The surface this nanobody covered lay on a HAD family hydrolase from Cohaesibacter: one face of a helix, the edge of a strand, and a neighboring loop rich in acidic side chains. Every statement about binding here comes from computation on modelled structures, with no experimental measurement behind it.

Target: MIKALIFDVDGILAETEEAHRRAFNDTFEFFHLDWYWSKETYHKLLRITGGKERMRAYQKAHPNGLRTLQDPEIRAIYKAKMRRYRDLLSEGLLSLRAGVKELIAHALHRGLRLAIATTAKRPHVEALCRSCWGQEADEIFEVVAACEDMGHKGAESNLYDLALDRLGLTAQECLAFEGSQSGIASAKAAGLAVYATPSLYCQQDDLSAADWVSDHIKPDHILAITTGKAGP

Starting nanobody: QVQLVESGGGLVQAGGSLRLSCGASGTIIRINLVGWYRQASGKQRELVASIFGSGSTKYADSVKGRFTISRDNAKNTVYLQMNSLKPEDTAVYYCKATRIRYRGNEDYWGQGTQVTVSS

In silico complex, binder last:
């Protein structure tokens, strides 16, 4: 019997990468750059880890641009972009993906426990929760295992193991929600069943390791899974 | 009208103990999380302790080891046991119940109870 739901954040609860893309483009305009990252351009850049690294790679691939940014400028632009991202969230410009709000409300009503396991930084998780629920993350999710928790537990090696430990539950008592091949692999490595809902940028990922795949969260299906009334 | 009722505040000497209670009217509140907050004069309201329906608890660093939050489901009441009280614990203590809903969340606040710790 499932007793807890464990969520990744980016692309699962909300299309946070679209808010990041908007924040980048707004910031490029503020700094009078001739850069614009379309969804297609950003999709390619997402193969690169790190927002500053994405700017460096973009500049290298576009050598005929009006100017070449130096490292101090890249750092300043990235800092301004992160401020813009938080502003966009506080202004309510990012909403939860279909089914998320309904699932969380109904799960809590039924006494299911909620946790987050995410490579996102904790301030971003808090900003999302305040924007989308008007609540602190700790008011909705009894466990938040975030980027800052990586490495502090050393021996466990992934955030799903940490979430299970803090919940005091076995992997068989939990259901994970993921949206990418790498996220599914992390949840499966912790022994979790996985409900996969690929985000906008992960539509071409190999999701075959997941136990269920859907284009969005379907609360009735998930609640049936939690009671053992729905098979794969 | 749904109301939360705090009780148990008062004056106590440093090192002493108090037990605060937070009761909800009737059985119509589906409480996901109950938290105790405090507000010292001229300060922002801050979270002290919270308890989920599961029984999982969280504490502010300033009160860990001294305060214990607990829930009596039969009485629909949440308690804050405050031990080893310090003058800096002086504040109005508020109970907050949070109900997460599909259509907008509901926060219910009590009226507050004064806790004064003399040195």
């Amino acid at each position: 019997m499932i007793k807890a739901l464990i969520f990744d954040v980016d692309g699962i609860l909300a299309e946070t990468e679209e808010a990041h893309r908007r924040a980048f483009n707004d910031t490029f305009e503020f700094f009078h750059l001739d850069w614009y990252w379309s969804k297609e351009t950003y999709h390619k850049l997402l193969r690169i880890t790190g927002g500053k690294e994405r700017m460096r790679a973009y500049q290298k691939a576009h050598p005929n641009g009006l100017r070449t940014l130096q490292d101090p400028e890249i750092r300043a632009i990235y800092k301004a972009k992160m401020r813009r991202y938080r502003d966009l969230l506080s202004e309510g410009l990012l909403s939860l993906r279909a089914g998320v709000k309904e699932l969380i409300a109904h799960a809590l009503h039924r006494g299911l426990r909620l946790a987050i396991a995410t490579t996102a930084k904790r301030p971003h998780v808090e900003a999302l929760c305040r924007s989308c629920w008007g609540q602190e993350a700790d008011e909705i999710f009894e466990v938040v295992a975030a980027c800052e928790d990586m490495g502090h537990k050393g021996a466990e090696s992934n955030l799903y193991d940490l979430a299970l430990d803090r919940l005091g539950l076995t992997a068989q008592e939990c259901l994970a929600f993921e949206g990418s091949q790498s996220g599914i692999a992390s949840a499966k490595a912790a022994g979790l069943a996985v409900y996969a809902t690929p985000s906008l940028y992960c539509q071409q990922d190999d999701l075959s390791a997941a136990d269920w795949v859907s284009d969005h969260i379907k609360p009735d299906h998930i609640l049936a899974i939690t009671t053992g009334k729905a098979g794969p | 009208q749904v109301q939360l009722v705090e009780s148990g505040g008062g004056l106590v000497q440093a090192g002493g103990s108090l037990r605060l209670s937070c009761g909800a009217s009737g059985t119509i509140i589906r409480i996901n999380l109950v938290g105790w907050y405090r507000q010292a004069s001229g300060k922002q309201r801050e979270l002290v302790a919270s308890i989920f329906g599961s029984g999982s608890t969280k504490y502010a660093d300033s009160v860990k080891g001294r305060f214990t939050i607990s829930r009596d489901n039969a009485k629909n009441t949440v308690y804050l046991q405050m031990n080893s009280l310090k003058p800096e614990d002086t504040a109005v203590y508020y109970c907050k119940a949070t109900r997460i809903r599909y259509r907008g969340n509901e926060d219910y606040w009590g009226q507050g109870t004064q806790v004064t710790v003399s040195s």

Numbering runs sequentially along each chain, without an antibody scheme. Each variant was built on the current lead and compared with it.

The first mutation was Leu33→Ile in CDR1, where the leucine rested against the target's Glu139. Predicted affinity fell sharply, and the variant had no reliable bound arrangement. Isoleucine is just as greasy as leucine but branches closer to the backbone, so shape may have been the problem.

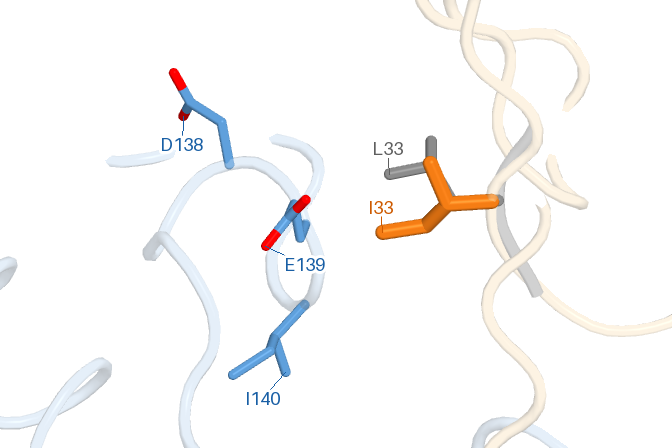
Leu33→Ile, overlaid on the earlier pose near target Asp138, Glu139 and Ile140, with the old side chain gray, the new one orange and target residues blue. The close-ups each come from a single predicted structure, whose polar contacts are dashed; the discussion ignores those that don't recur across predictions.

Thr98→Asn changed a CDR3 residue that only grazed the target's Gln135 and Glu139. The way I see it, this was a predicted gain, and it became the current lead. The asparagine hydrogen-bonded to Gln135, while the binder's Tyr37 lost its hydrogen bond to Glu139 and its Lys58 lost a salt bridge to Asp138. With contacts both made and broken, the new bond was not necessarily the cause.

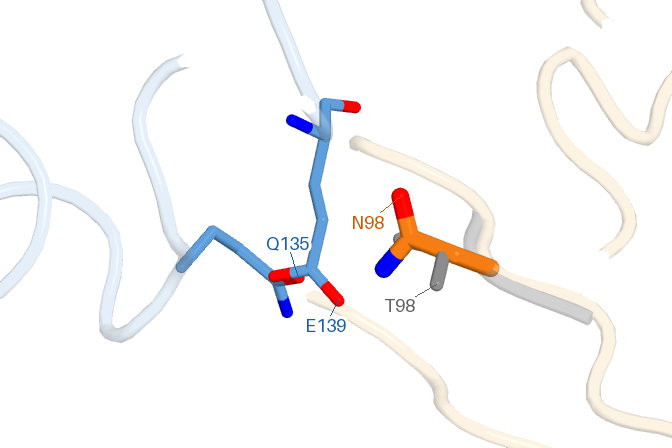
Thr98→Asn beside target Gln135 and Glu139.

Next came Asn32→Asp, at a CDR1 position lying against the target's Leu108. The modelled interface bound far worse, with no convincing placement for the nanobody. The size hardly changed, so the likely trouble was a negative charge next to a hydrophobic residue and an already acidic loop.

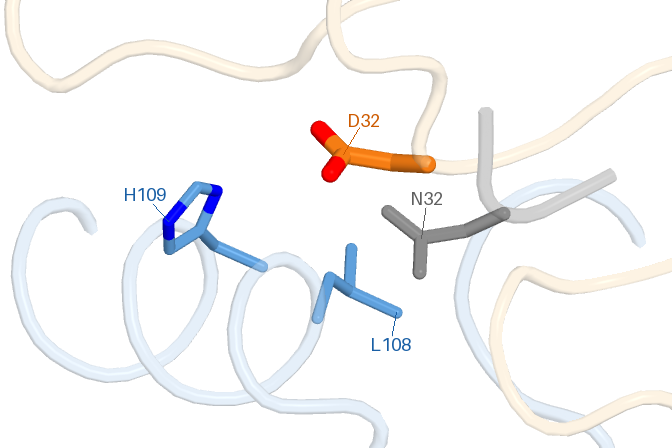
Asn32→Asp near target Leu108 and His109.

Lys58→Glu reversed the charge of a CDR2 residue that hydrogen-bonded to the backbone of the target's Glu142. The prediction suggested a much less potent binder, again without a dependable docked structure. Glutamate could not donate that bond, and Asp138 and Glu142 on the target probably repelled it.

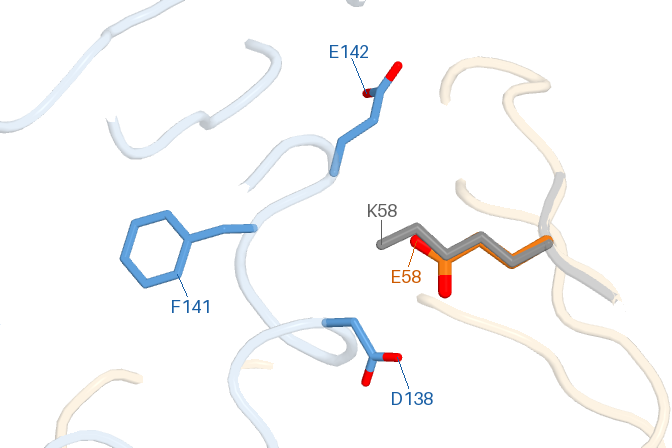
Lys58→Glu, overlaid on the earlier pose near target Asp138, Phe141 and Glu142.

In CDR3, Asn105→Lys replaced a residue that hydrogen-bonded to the backbone of the target's Trp133 and leaned on Gln135. Computed affinity dropped steeply, and no trustworthy complex emerged. A short amide may have reached that backbone in a way the long, flexible lysine could not; positive charge was not welcome everywhere on this surface.

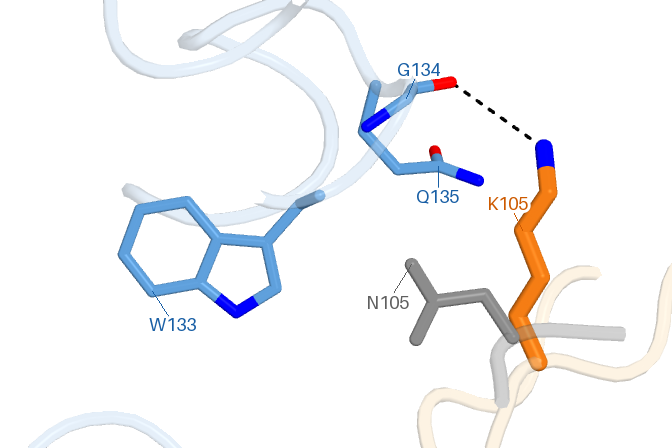
Asn105→Lys near target Trp133, Gly134 and Gln135.

Val34→Met altered a CDR1 residue with no lasting contact to the target. I read the prediction as a gain, and this variant took over as the current lead. Methionine made no steady contact either, but the binder's Arg30 now met the target's Gly111 and its Phe52 reached Ile140, while its Lys58 gave up the backbone bond to Glu142. The effect was presumably indirect, perhaps through packing inside the nanobody that repositioned its loops.

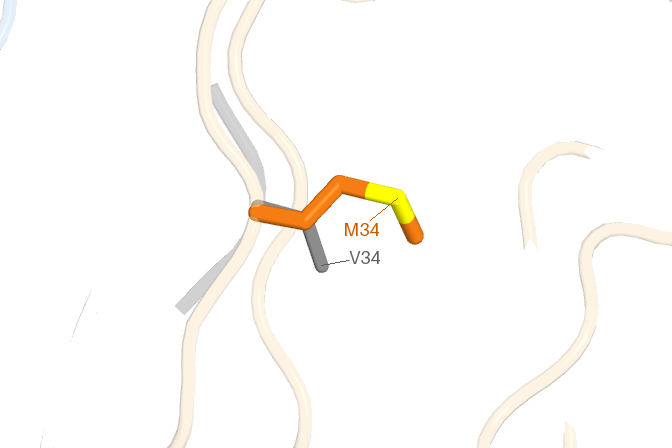
Val34→Met, with no target residue close enough to be drawn.

Gly53→Arg/Asp107→Asn paired a CDR2 glycine that had no regular target contact with a CDR3 aspartate hydrogen-bonded to the target's Gln135. The interface was predicted to bind better, and both mutations joined the current lead. Arg53 found no steady partner and Asn107 only brushed Gln135, so direct contacts did not explain it. Both changes made the binder more positive, which might suit the acidic loop, but neither was tested alone.

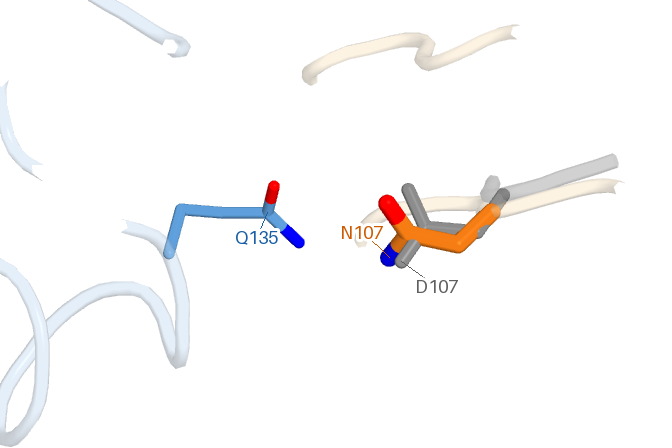
Asp107→Asn beside target Gln135.

Asn32→His returned to CDR1, where the asparagine by now both touched the target's Leu108 and hydrogen-bonded to the backbone of Glu139. The mutation appeared to leave predicted potency about the same, so the current lead stood. Histidine preserved both interactions, although some contacts shifted elsewhere. Its polar ring could apparently stand in for the amide.

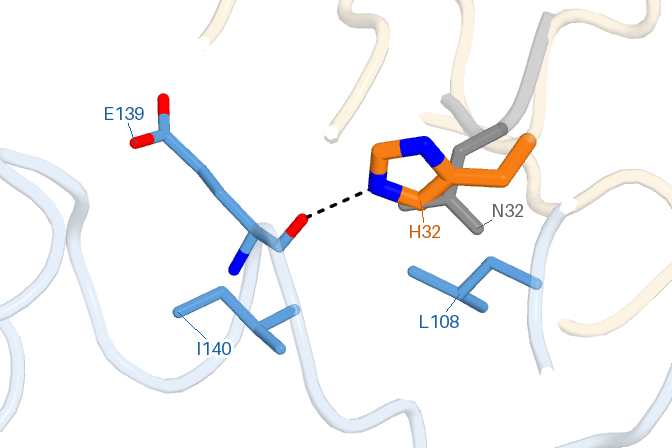
Asn32→His among target Leu108, Glu139 and Ile140.

Ile100→Tyr/Tyr102→Ile exchanged two CDR3 side chains. The isoleucine had nestled against the target's Leu108, Gln135 and Ile140, and the tyrosine lay along its Lys101 and Glu102. Modelled affinity decreased greatly. Tyr100 kept Leu108 and Ile140 but lost Gln135, Ile102 moved over to the target's His106, and the binder's Asn98 and Asn105 lost their hydrogen bonds to Gln135 and Trp133. The swap seemed to unseat the loop, though either mutation could have been responsible.

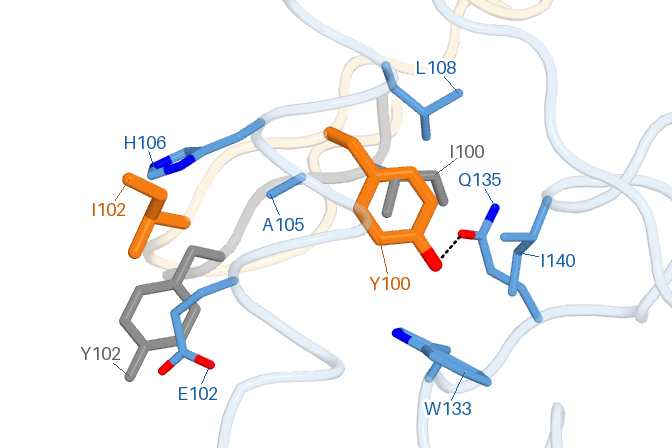
Ile100→Tyr/Tyr102→Ile with target Glu102, Ala105, His106, Leu108, Trp133, Gln135 and Ile140.

Asn32→Phe put another ring in place of the asparagine that bridged the target's Leu108 and Glu139 backbone. To my eye, the computed result was a loss. Phenylalanine still touched Leu108 but could not make the hydrogen bond, and the binder's Phe52 slipped off Glu139 and Ile140. Together with the aspartate and histidine variants, this suggested that position 32 preferred a neutral hydrogen-bond donor.

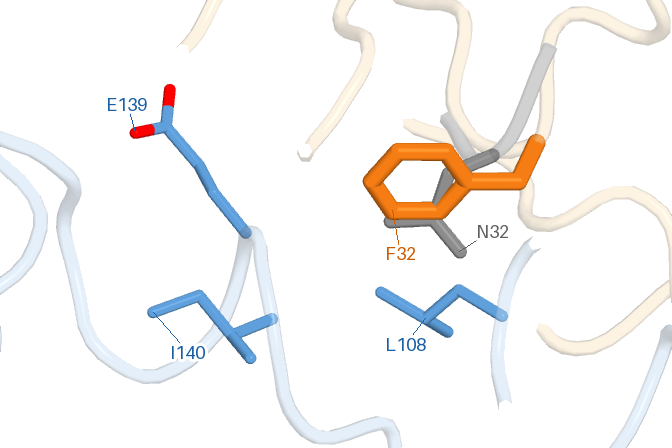
Asn32→Phe among target Leu108, Glu139 and Ile140.

Ser54→Tyr/Ser56→His enlarged two CDR2 serines. Both had hydrogen-bonded to the target's Glu142, and Ser54 also sat against its Arg113. This interface bound much worse in the model. Tyr54 stayed on Arg113 but bonded to the backbone of Gly111 instead, His56 bonded to the backbone of Glu142, and the binder's Arg30 and Phe52 lost touch with Gly111 and Glu139, respectively. The new bonds probably could not replace small hydroxyls fitted around the glutamate's side chain, though the two mutations' shares were unknown.

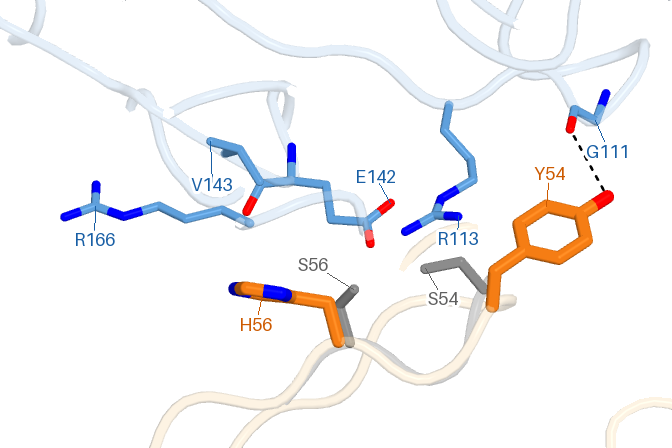
Ser54→Tyr/Ser56→His near target Gly111, Arg113, Glu142, Val143 and Arg166.

Asn98→Ala removed the CDR3 amide that hydrogen-bonded to the target's Gln135. The binder was expected to be about equally potent, and the current lead was kept. Alanine made no lasting contact, but the binder's Asn107 picked up a hydrogen bond to Gln135. The bond from position 98 thus looked dispensable, perhaps because a neighbor could supply one.

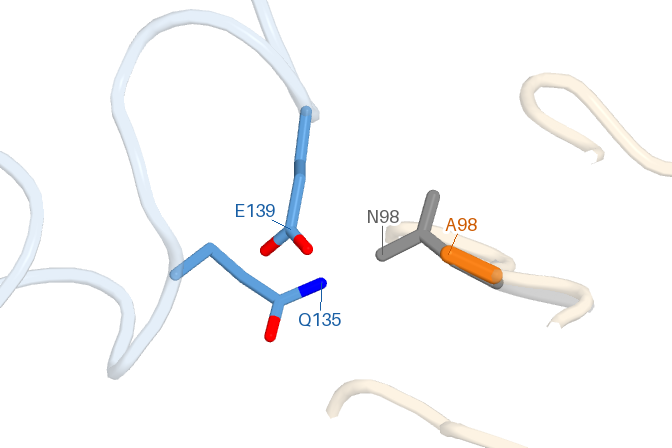
Asn98→Ala beside target Gln135 and Glu139.

Arg30→Lys/Arg101→Lys kept two positive charges while changing their shape. In CDR1, Arg30 had hydrogen-bonded to the backbone of the target's His109 and stretched along His109, Arg110 and Gly111; in CDR3, Arg101 only skimmed the target's Lys101 and Ala105. Predicted affinity was roughly maintained, leaving the current lead in place. Lys30 touched just His109, and the binder's new Lys101 grazed Ala105. Fresh hydrogen bonds from the binder's Arg53, Asn98 and Asn107, to the Leu108 backbone, the Glu139 backbone and Gln135, may have offset the losses.

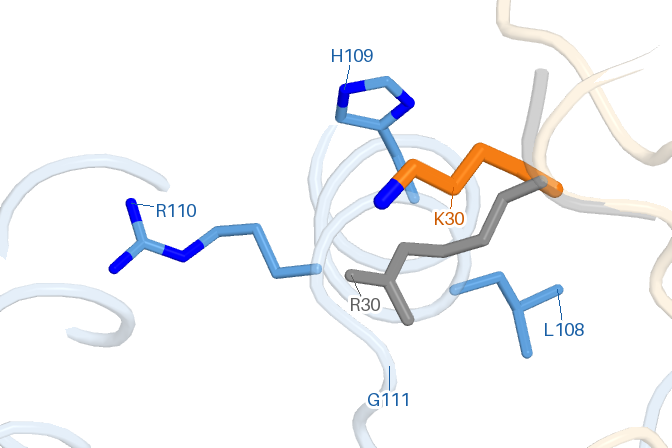
Arg30→Lys near target Leu108, His109, Arg110 and Gly111.

Asn98→Val replaced the same Gln135-bonded asparagine with a branched, nonpolar residue. As I see it, this was a predicted gain, and it became the current lead. Valine only lightly touched the target's Gln135 and Glu139; the binder's Asn107 again bonded to Gln135, and its Arg30 left Gly111. That handover had also happened with alanine, so it was not the whole explanation. Valine has the shape of the original threonine without its hydroxyl and may have packed better beneath the loop, but the contacts did not settle this.

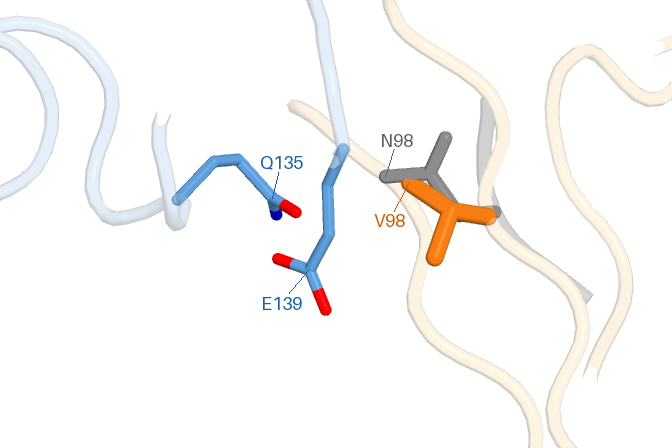
Asn98→Val beside target Gln135 and Glu139.

Phe52→Ser/Ser54→Asp changed two CDR2 residues. The phenylalanine had spread across the target's loop from Asp138 to Glu142, while the serine touched Arg113 and hydrogen-bonded to Glu142. The modelled interface bound far worse, and no credible binding orientation was found. Removing the broad ring and placing an acid beside Glu142 were both plausible causes, and this variant could not separate them.

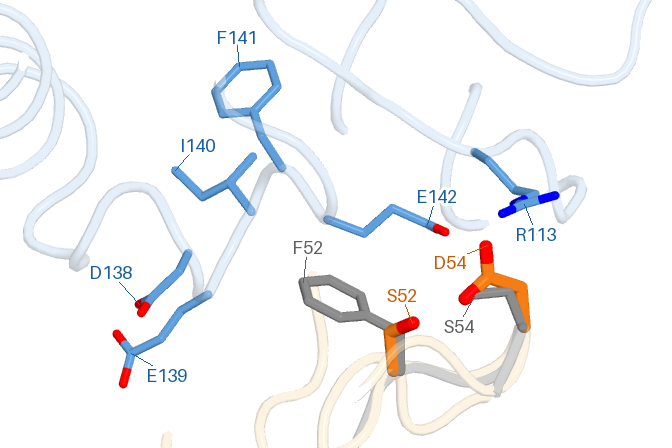
Phe52→Ser/Ser54→Asp, overlaid on the earlier pose near target Arg113 and Asp138 through Glu142.

The best design overall carried Val34→Met/Gly53→Arg/Thr98→Val/Asp107→Asn. It was predicted to bind far better than the starting nanobody, with a confidently modelled interface.

Final nanobody: QVQLVESGGGLVQAGGSLRLSCGASGTIIRINLMGWYRQASGKQRELVASIFRSGSTKYADSVKGRFTISRDNAKNTVYLQMNSLKPEDTAVYYCKAVRIRYRGNENYWGQGTQVTVSS

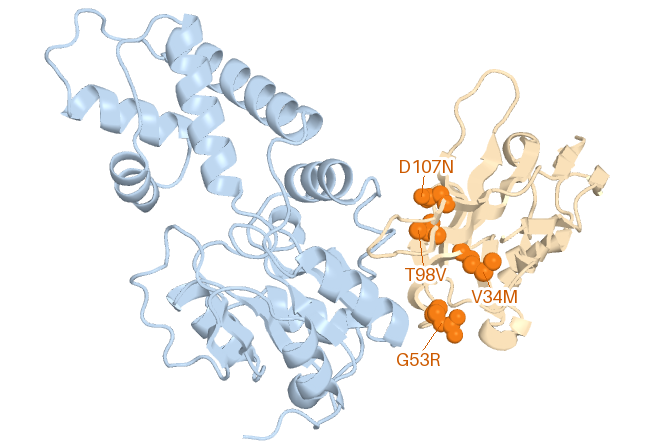
The final complex, with the target pale blue, the binder pale orange and side chains that differ from the start shown as orange spheres.

On the target's acidic loop, the predictions favored a broad aromatic ring at binder position 52, leucine at 33 against Glu139, small hydroxyls at 54 and 56 for Glu142, and lysines at 58 and 96, which formed salt bridges with Asp138 and Glu139 in the final model. Toward the helix, they favored a neutral hydrogen-bond donor at 32 beside Leu108, isoleucine at 100 between Leu108 and Ile140, and tyrosine at 102 along Lys101 and Glu102. Asparagines at 105 and 107 suited the target's Trp133 backbone and Gln135. The evidence for binder positions 52, 54, 56, 100, 102 and 107 came from paired mutations, and 96 was never varied.

The predictions disfavored new acids facing this site, isoleucine at 33, phenylalanine at 32, lysine at 105, enlarging both CDR2 serines and swapping the CDR3 pair. Improvements came instead at positions with light or no direct contact, such as methionine at 34 and valine at 98, while the central contacting side chains stayed as they were.